Shaping a minibinder against a putative dehydrogenase

An arginine projected from a helix of the target, a putative dehydrogenase from Alphaproteobacteria, and two helices of a 70-residue minibinder met around it. All structures and binding effects described here were predicted by computer, and none was measured.

The target sequence: MNKTGTNCLTDKDFSQSVSYAVNKTVNKDQQKGQQTLMNMFRVACLGAGYFAQFHFDAWQRAEQAELVAVGDKEVTKAEAAGVAAFGDLDEMITATQPDILDVILPPDQHADAIRTAIKRNIRTVICQKPFCRSRAEAQTITAAAADAGLQLIIHENFRFQPWYQLMKEQLQTGAVGIPYQFHFSLRPNDGRGKDAYLSRQPYFQTMPQFLVHETAIHFLDVFTFLFGRPDTVYADLQKRNPVIAGEDAGHILLGYDDGKRAIFDGNRLADHKADNHRLTMGEALLEGSAASLSLNGFGEVTQRLNGSTDSQLLLSPQKWAGFGGDCVYRLTQHILHCLAAGKRPANTAQDYLRLLALEELVYQSAETGQRLRVAL

The starting binder: MTHLEKIAEARKKFDKDLKGKTPDEAEEYLDNYDIEDETDATVLYKALRRNVGAELWGLLKGKVYRIKKQ

Predicted complex (target, then binder):
């Protein structure tokens, strides 16, 4: 990277307002600059736990947003982001008047934070998954947000991972032909032994609904992103490690009336080849009449034409920033682009309620042993 | 040092370096600063907006564009 010191004369003409009327191009650039600054979204984050760092990073990297505040009951955690820190949500809103409130709290605190945002006339809220204590609470707060004209978005970020974005593009261009099946194997290698999860996420041991509610719901979203809303659900769930309260392994089969299938094949005790087991958390295979696409634990996507032993690289492994191929940043950019353009983002609270309904059917199917129809 | 810590340090550095500068002084700062990547440029752009005003962001984007062409 070379320094641009030799461009001083042009910069001086542009920076010195007297020469402003001399060049239409220079005037247009400065007008665009002012318009961009006038469209800068003011963002406040509520919560400064472990995952919040990916949110702070994404907001600070986003050109259209200014992270103006972080709030946490433990103010010293909020101070680590290097912006104004607050111990109280109402105080933070009063002091900074954000356009966007990003709620990065445990589920039992989501509804109260959103109610405060409604009361304080915040226009946009982004809320972390797994959205509220229950589907019923999520339905209530979604309706309240809608009644207040508050745009409520759920931070479901897996579909924004670069390998799933690539696969969607390949489906749209017809690159696999008629799609038959999408299979994801979850193999994070973290579920063995009496001490499983205790070092980083000890609450995993006590969740009564664990694998599906905490993890597989991300892949239910990926399946709906790639193949659309399913027509049927079948699930077979199990508890393999005796130290956990819920389930840590199982299969979910989503059926489509046109014959497609989407399969979640999860086992937290099992492994996959990866340097970072949290990058893709496993492996995937998308199969169609013309070709297949494979995802490995390094974020690599390859295509194999049917009948061929050769594969072509479509996405090489990279050192992405952030979480999951930089998906927090990608989601953040999607939201900002939609808000700036007046467009509906992909992951509204209404969209997420449909995922929660689908998740409920997964547990019902596992409990009864029956394949269930997905209601409208 | 984590990625977030790098951003926080850069933000503090740029705010300190740019505080109280006139547009001419800020332009000289830009001419002498070696932008490392798009994230670095974005943090600097926001610091210019906070400390100096909007009129310089177009020039900074031009510098970022040249980095991307490498």
């Amino acid at each position: 990277m070379n320094k641009t010191g030799t461009n001083c004369l042009t910069d001086k003409d542009f920076s010195q307002s007297v020469s402003y009327a001399v060049n239409k191009t220079v005037n247009k650039d400065q007008q665009k600059g002012q318009q961009t600054l006038m469209n800068m979204f003011r963002v406040a984050c509520l919560g400064a736990g472990y995952f919040a760092q990916f949110h702070f990073d994404a907001w600070q990297r986003a050109e259209q947003a200014e992270l103006v505040a972080v709030g946490d009951k433990e103010v010293t955690k909020a101070e680590a982001a290097g912006v104004a820190a607050f111990g109280d949500l109402d105080e933070m809103i009063t002091a900074t008047q954000p356009d966007i409130l990003d709620v990065i709290l445990p589920p039992d605190q989501h509804a109260d934070a959103i109610r405060t945002a409604i009361k304080r006339n915040i226009r946009t809220v982004i809320c972390q998954k797994p959205f509220c204590r229950s589907r019923a609470e999520a339905q209530t707060i979604t309706a309240a947000a809608a009644d207040a004209g508050l745009q409520l978005i759920i931070h479901e970020n897996f579909r924004f991972q670069p390998w799933y974005q690539l696969m969607k593009e390949q489906l749209q261009t017809g690159a696999v032909g008629i799609p038959y099946q999408f299979h994801f194997s979850l193999r994070p290698n973290d579920g063995r032994g009496k001490d499983a999860y205790l070092s980083r996420q000890p609450y995993f041991q006590t969740m009564p609904q664990f694998l599906v509610h905490e993890t597989a719901i991300h892949f239910l979203d990926v399946f709906t992103f790639l193949f659309g809303r399913p027509d049927t659900v079948y699930a077979d769930l199990q508890k393999r490690n005796p130290v956990i309260a819920g389930e840590d392994a199982g299969h979910i089969l989503l059926g489509y009336d046109d014959g497609k299938r989407a399969i979640f094949d999860g086992n937290r005790l099992a492994d996959h080849k990866a340097d970072n087991h949290r990058l893709t958390m496993g492996e995937a295979l998308l199969e169609g009449s013309a070709a297949s696409l494979s995802l490995n634990g390094f974020g690599e996507v390859t295509q194999r034409l049917n009948g061929s032993t050769d594969s072509q690289l479509l996405l090489s492994p990279q050192k992405w920033a952030g979480f999951g191929g930089d998906c927090v940043y990608r989601l953040t950019q999607h939201i900002l682009h939609c808000l700036a353009a007046g467009k509906r983002p992909a992951n509204t609270a209404q969209d997420y309620l449909r995922l929660l309904a689908l998740e409920e059917l997964v547990y019902q199917s596992a409990e009864t042993g029956q394949r269930l129809r997905v209601a409208l | 040092m984590t990625h977030l810590e790098k951003i926080a340090e850069a933000r503090k550095k740029f705010d300190k370096d740019l505080k109280g500068k006139t547009p001419d002084e800020a332009e000289e700062y830009l001419d002498n600063y070696d932008i490392e990547d798009e994230t670095d440029a974005t943090v600097l752009y926001k610091a210019l907006r906070r400390n100096v005003g909007a009129e310089l962001w177009g020039l900074l984007k031009g510098k970022v564009y040249r980095i991307k062409k490498q």

That arginine was target Arg61. The binder's first helix lay along target Gln53 to Arg61, while its third helix reached from Arg61 to Glu66 and across to Leu37 and Met40. Each step made one substitution in the parent sequence, meaning the best design up to that point, and was judged against it.

The first step changed Arg66 to Lys in the binder's second strand, and predicted affinity stayed about level. Neither side chain kept a steady contact with the target, and the positive charge was conserved. The binder shifted its position, but the parent sequence was retained.

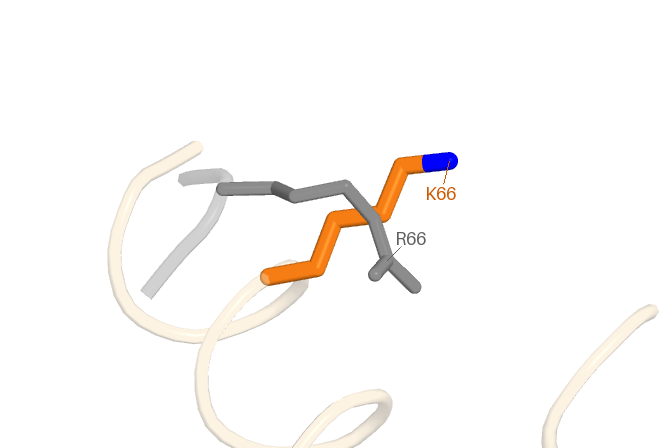
Binder Arg66 to Lys, with the old binder overlaid on the new pose and no target residue near enough to draw; close-ups show the old side chain in gray, the new one in orange and target residues in blue. Each close-up shows one of several predicted models, with close polar atoms joined by dashes; only those that persist from model to model count as bonds in the text.

Glu27 to Arg, in the binder's second helix, also left the modelled interaction much as it was. Although the charge was reversed and the pose moved, neither residue engaged the target consistently, which probably explains the indifference. The substitution was not kept.

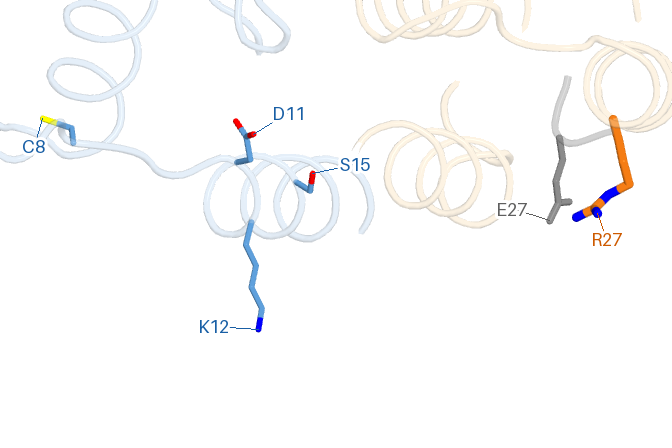
Binder Glu27 to Arg, with target Cys8, Asp11, Lys12 and Ser15.

Ala8 to Leu, in the binder's first helix, brought a large predicted gain. Alanine had only grazed target Ala81, whereas leucine packed against it. As the binder resettled, its His3 also began to pack against target Asp57, Arg61 and Ala321. The longer hydrophobic side chain plausibly filled space that a methyl group could not, seating the helix more closely. This variant became the parent sequence.

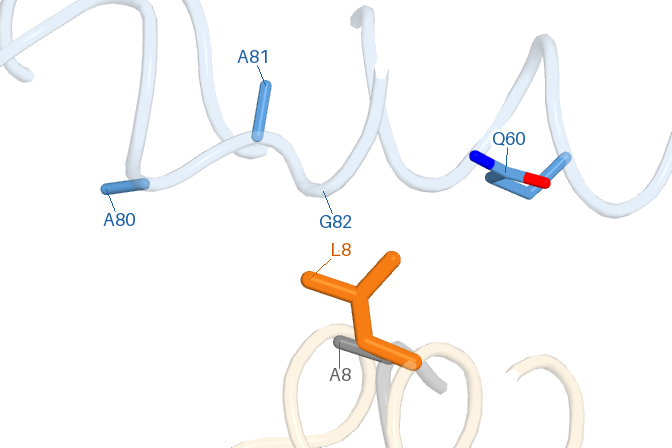
Binder Ala8 to Leu, with target Gln60, Ala80, Ala81 and Gly82.

Next, Thr39 to Asp in the binder's third helix raised predicted affinity. Threonine had packed against target Arg61 and hydrogen-bonded to it. Aspartate preserved the packing and formed a salt bridge, setting a full negative charge against the arginine's positive one. That pairing apparently outweighed the loss of packing between binder Trp57 and target Met38 as the pose adjusted. Asp39 joined Leu8 in the parent sequence.

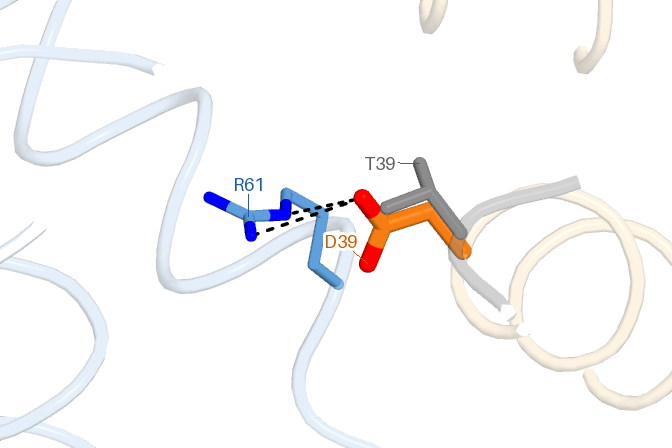
Binder Thr39 to Asp, with target Arg61 and the old binder overlaid on the new pose.

With Glu9 to Lys in the binder's first helix, the modelled interaction became much weaker. Neither residue had a stable partner on the target, so direct contacts did not explain the result. The pose shifted, costing the hydrogen bond from the binder's Leu4 backbone to target Asp57 and the packing of binder Lys46 on target Met40. The charge reversal may have acted indirectly. Glu9 stayed.

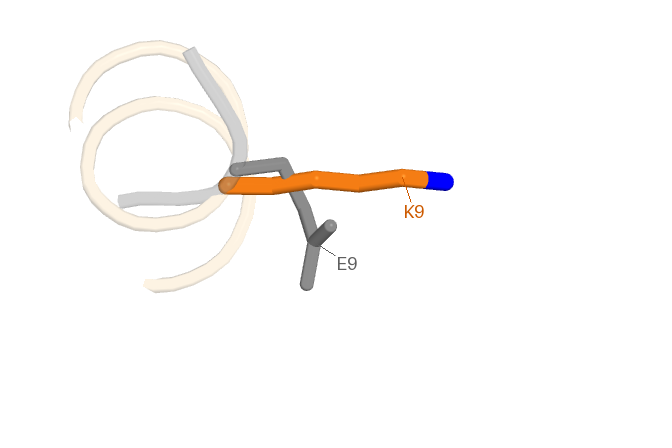
Binder Glu9 to Lys, with the old binder overlaid on the new pose and no target residue in drawing range.

Changing Gly58 to Ala in the binder's first strand was expected to hurt badly. Glycine had brushed target Tyr20, and alanine made no lasting contact in the shifted pose. So small a loss hardly accounted for the outcome. Glycine can adopt backbone angles that are unfavorable for other residues, and the strand may have needed that freedom. The parent sequence kept it.

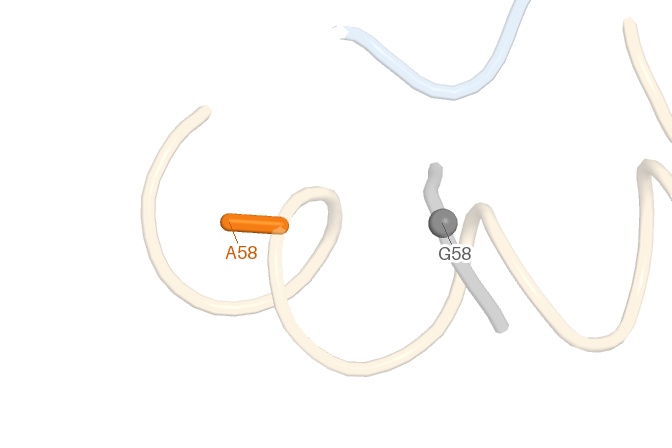
Binder Gly58 to Ala, with the old binder overlaid on the new pose and no target residue close enough to show.

Leu60 to Val, in the same binder strand, produced no real change in predicted affinity. Neither hydrophobic side chain held on to the target. The binder did move: its Tyr45 packed against target Met38, its Arg49 hydrogen-bonded to the Met38 backbone, and its Glu55 packed against target Leu37. These extra contacts brought no net benefit, and valine was not adopted.

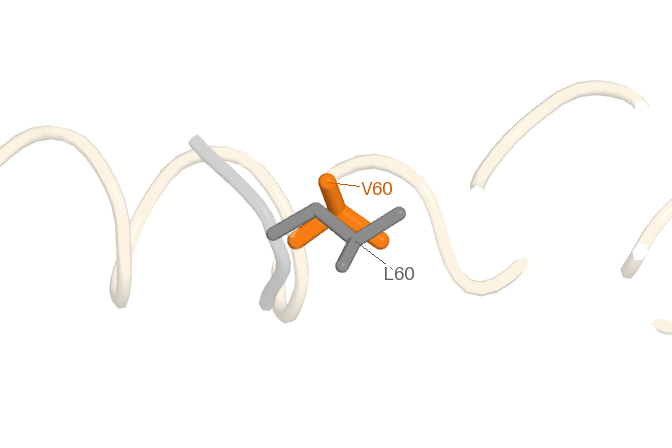
Binder Leu60 to Val, with the old binder overlaid on the new pose and no target residue nearby to draw.

Replacing Lys46 with Gly in the binder's third helix caused a large predicted loss. Lysine had packed against target Met40 and hydrogen-bonded to the backbone of target Trp59, Gln60, Ala62 and Ala65. Carbonyl oxygens left exposed at the end of a helix suit a lysine's ammonium group well. Glycine offered nothing in its place and also tends to destabilize helices. The variant could not be placed reliably on the target and was dropped.

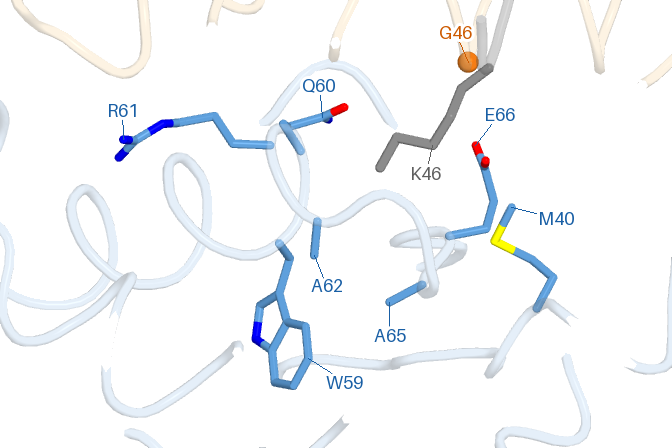
Binder Lys46 to Gly, overlaid on the earlier pose, with target Met40, Trp59, Gln60, Ala62 and Ala65 among the residues shown.

When the binder's first helix had Arg11 changed to Lys, predicted affinity fell sharply. Arginine had formed a hydrogen bond to target Gln60 and a salt bridge to target Glu66. Lysine instead bonded to the backbone of target Gly82. In the altered pose, binder Tyr45 and Lys68 gained contacts with target Glu63, but binder Leu4 lost its backbone bond to Asp57 and binder Lys46 its packing on Met40. Arginine's broad guanidinium group could evidently bridge partners that lysine could not, and it was retained.

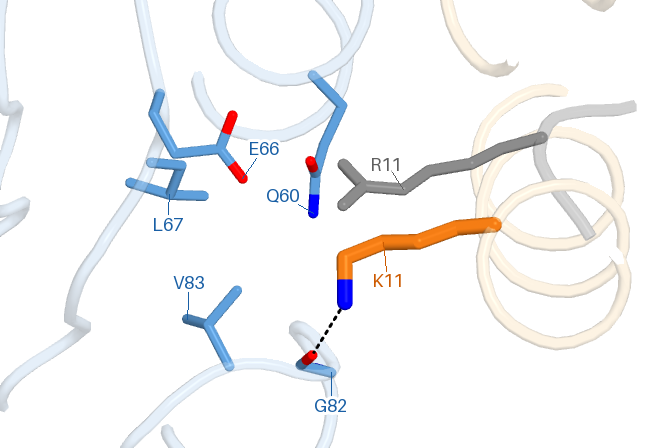
Binder Arg11 to Lys, with target Gln60, Glu66, Leu67, Gly82 and Val83.

Asp39 to Glu, in the binder's third helix, greatly weakened the modelled interaction. Aspartate had packed and paired with target Arg61, but with glutamate no dependable pose emerged. Since the charge was unchanged and the similarly short threonine had been tolerated, the extra methylene may have carried the carboxylate too far. Asp39 remained.

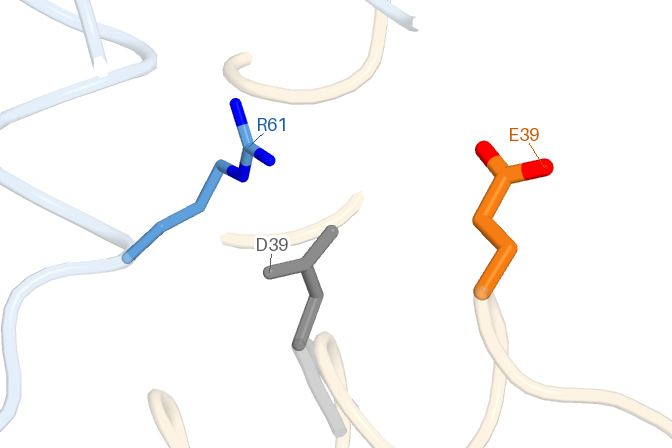
Binder Asp39 to Glu, overlaid on the earlier pose, with target Arg61.

Leu60 to Glu, in the binder's first strand, was expected to help. Where leucine had made no steady contact, glutamate lightly touched target Lys28. The pose moved, with binder Tyr45 and Leu59 now packing against target Met38, and binder Glu55 against Leu37. Valine had produced some of the same packing without a gain, so attraction to Lys28 may have contributed, although no salt bridge was seen. Glu60 entered the parent sequence.

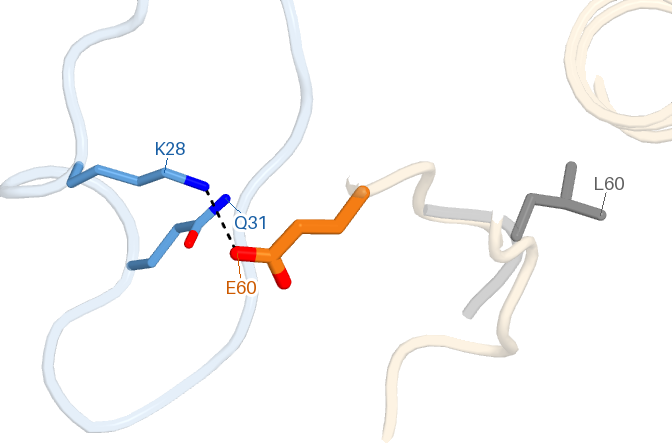
Binder Leu60 to Glu, with target Lys28 and Gln31 and the old binder overlaid on the new pose.

A steep predicted loss followed Ile7 to Asp in the binder's first helix. Isoleucine had packed against target Gln60 and Arg61, and the variant had no trustworthy bound arrangement. Although both target residues are polar, their side chains have hydrocarbon stems, which probably suited a nonpolar neighbor better than a charge that is costly to bury. Ile7 was kept.

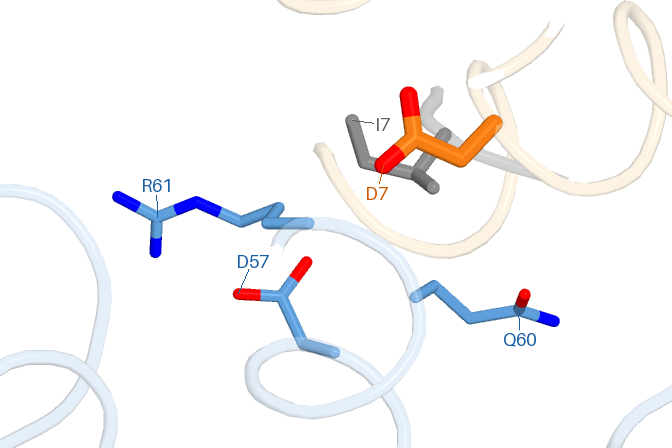
Binder Ile7 to Asp, with target Asp57, Gln60 and Arg61.

Binder Lys46 to Gln lowered predicted affinity by a wide margin. Glutamine still bonded to the backbone of target Ala62 and Ala65, but lost Trp59, Gln60 and the packing on Met40. As the binder shifted, its Arg11 and Arg50 both gave up their salt bridges to target Glu66. A shorter, neutral amide seemed unable to hold the arrangement together, so lysine stayed.

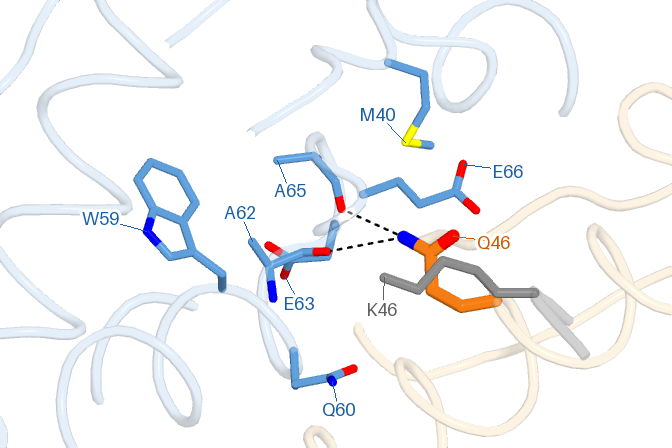
Binder Lys46 to Gln, with target Met40, Trp59, Gln60, Ala62, Ala65 and Glu66 among the residues shown.

In a binder loop, Glu55 to Asp gave neither a clear predicted gain nor a loss. Both acids packed against target Leu37, suggesting that this contact depended little on side-chain length. The parent sequence was unchanged.

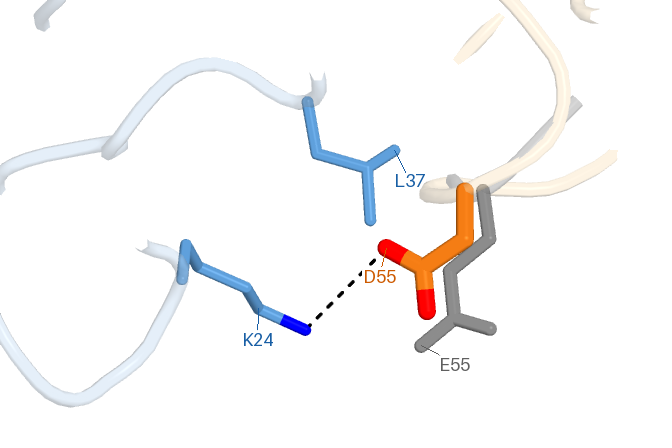
Binder Glu55 to Asp, with target Lys24 and Leu37.

Binder Lys46 to Arg made the modelled interaction far weaker. Lysine's backbone hydrogen bonds and Met40 packing gave way to a complex that could not be modelled with confidence. The charge was conserved, so the bulky, flat guanidinium probably fitted poorly among the carbonyls. Taken with glycine and glutamine, this pointed to a need for lysine's reach, charge and compact tip together. Lys46 was retained.

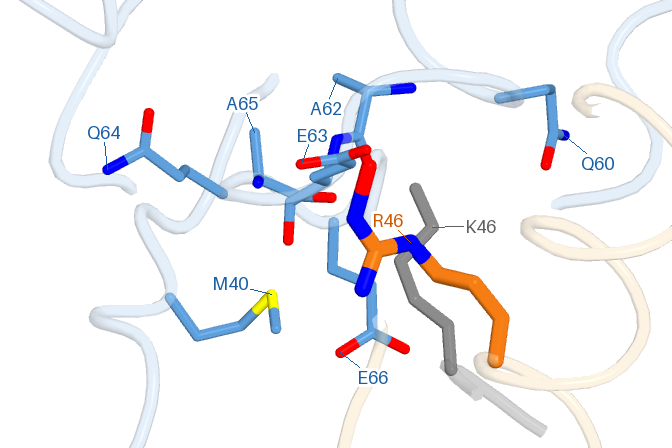
Binder Lys46 to Arg, with target Met40, Gln60, Ala62, Ala65 and Glu66 among the residues shown.

Leu59 to Arg, in the binder's first strand, left predicted affinity essentially unchanged. Leucine had packed against target Met38 and Glu63, while arginine formed a salt bridge with Glu63. Packing was also lost between binder Tyr45 and target Met38, and between binder Tyr65 and target Gln35. The ion pair seemed only to offset those losses, and it was not carried forward.

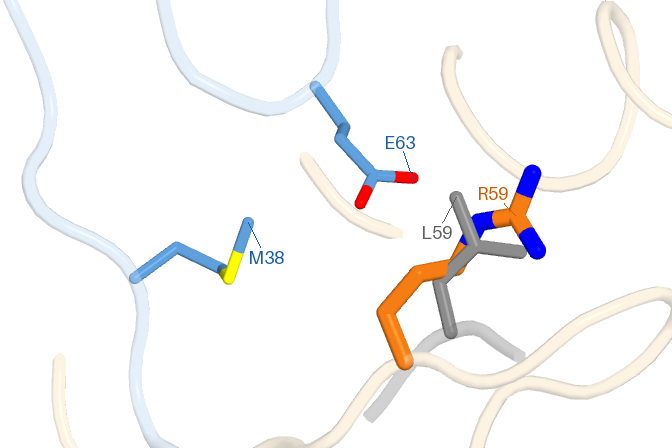
Binder Leu59 to Arg, with target Met38 and Glu63.

The best design overall carried Ala8 to Leu, Thr39 to Asp and Leu60 to Glu. Its predicted binding was far stronger than that of the starting binder, and its interface was modelled with confidence.

Its sequence: MTHLEKILEARKKFDKDLKGKTPDEAEEYLDNYDIEDEDDATVLYKALRRNVGAELWGLEKGKVYRIKKQ

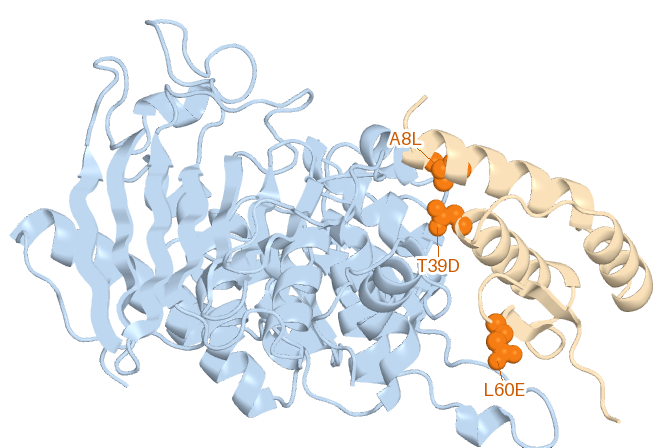
The whole final complex, with the target in pale blue, the binder in pale orange and the side chains that differ from the start as orange spheres.

For this target, the predictions favored an interface centered on the stretch from Trp59 to Glu66. On the binder's first helix, they favored nonpolar Ile7 against target Gln60 and Arg61, a sizeable hydrophobic residue such as Leu8 against Ala81, and Arg11 spanning Gln60 and Glu66. On its third helix, they favored the short acid Asp39 opposite target Arg61, and Lys46 among the target's backbone carbonyls. At the edge, binder Glu60 near target Lys28 was preferred, for less certain reasons, while binder positions 27, 55, 59 and 66 tolerated the substitutions tried.

The predictions argued against an acid at binder position 7, against removing lysine's reach or charge at 46, and against disturbing Glu9 or Gly58 despite their scant contacts. They also disfavored swaps that kept the charge but changed the shape at binder positions 11, 39 and 46, where the exact geometry of the side chain appeared to matter.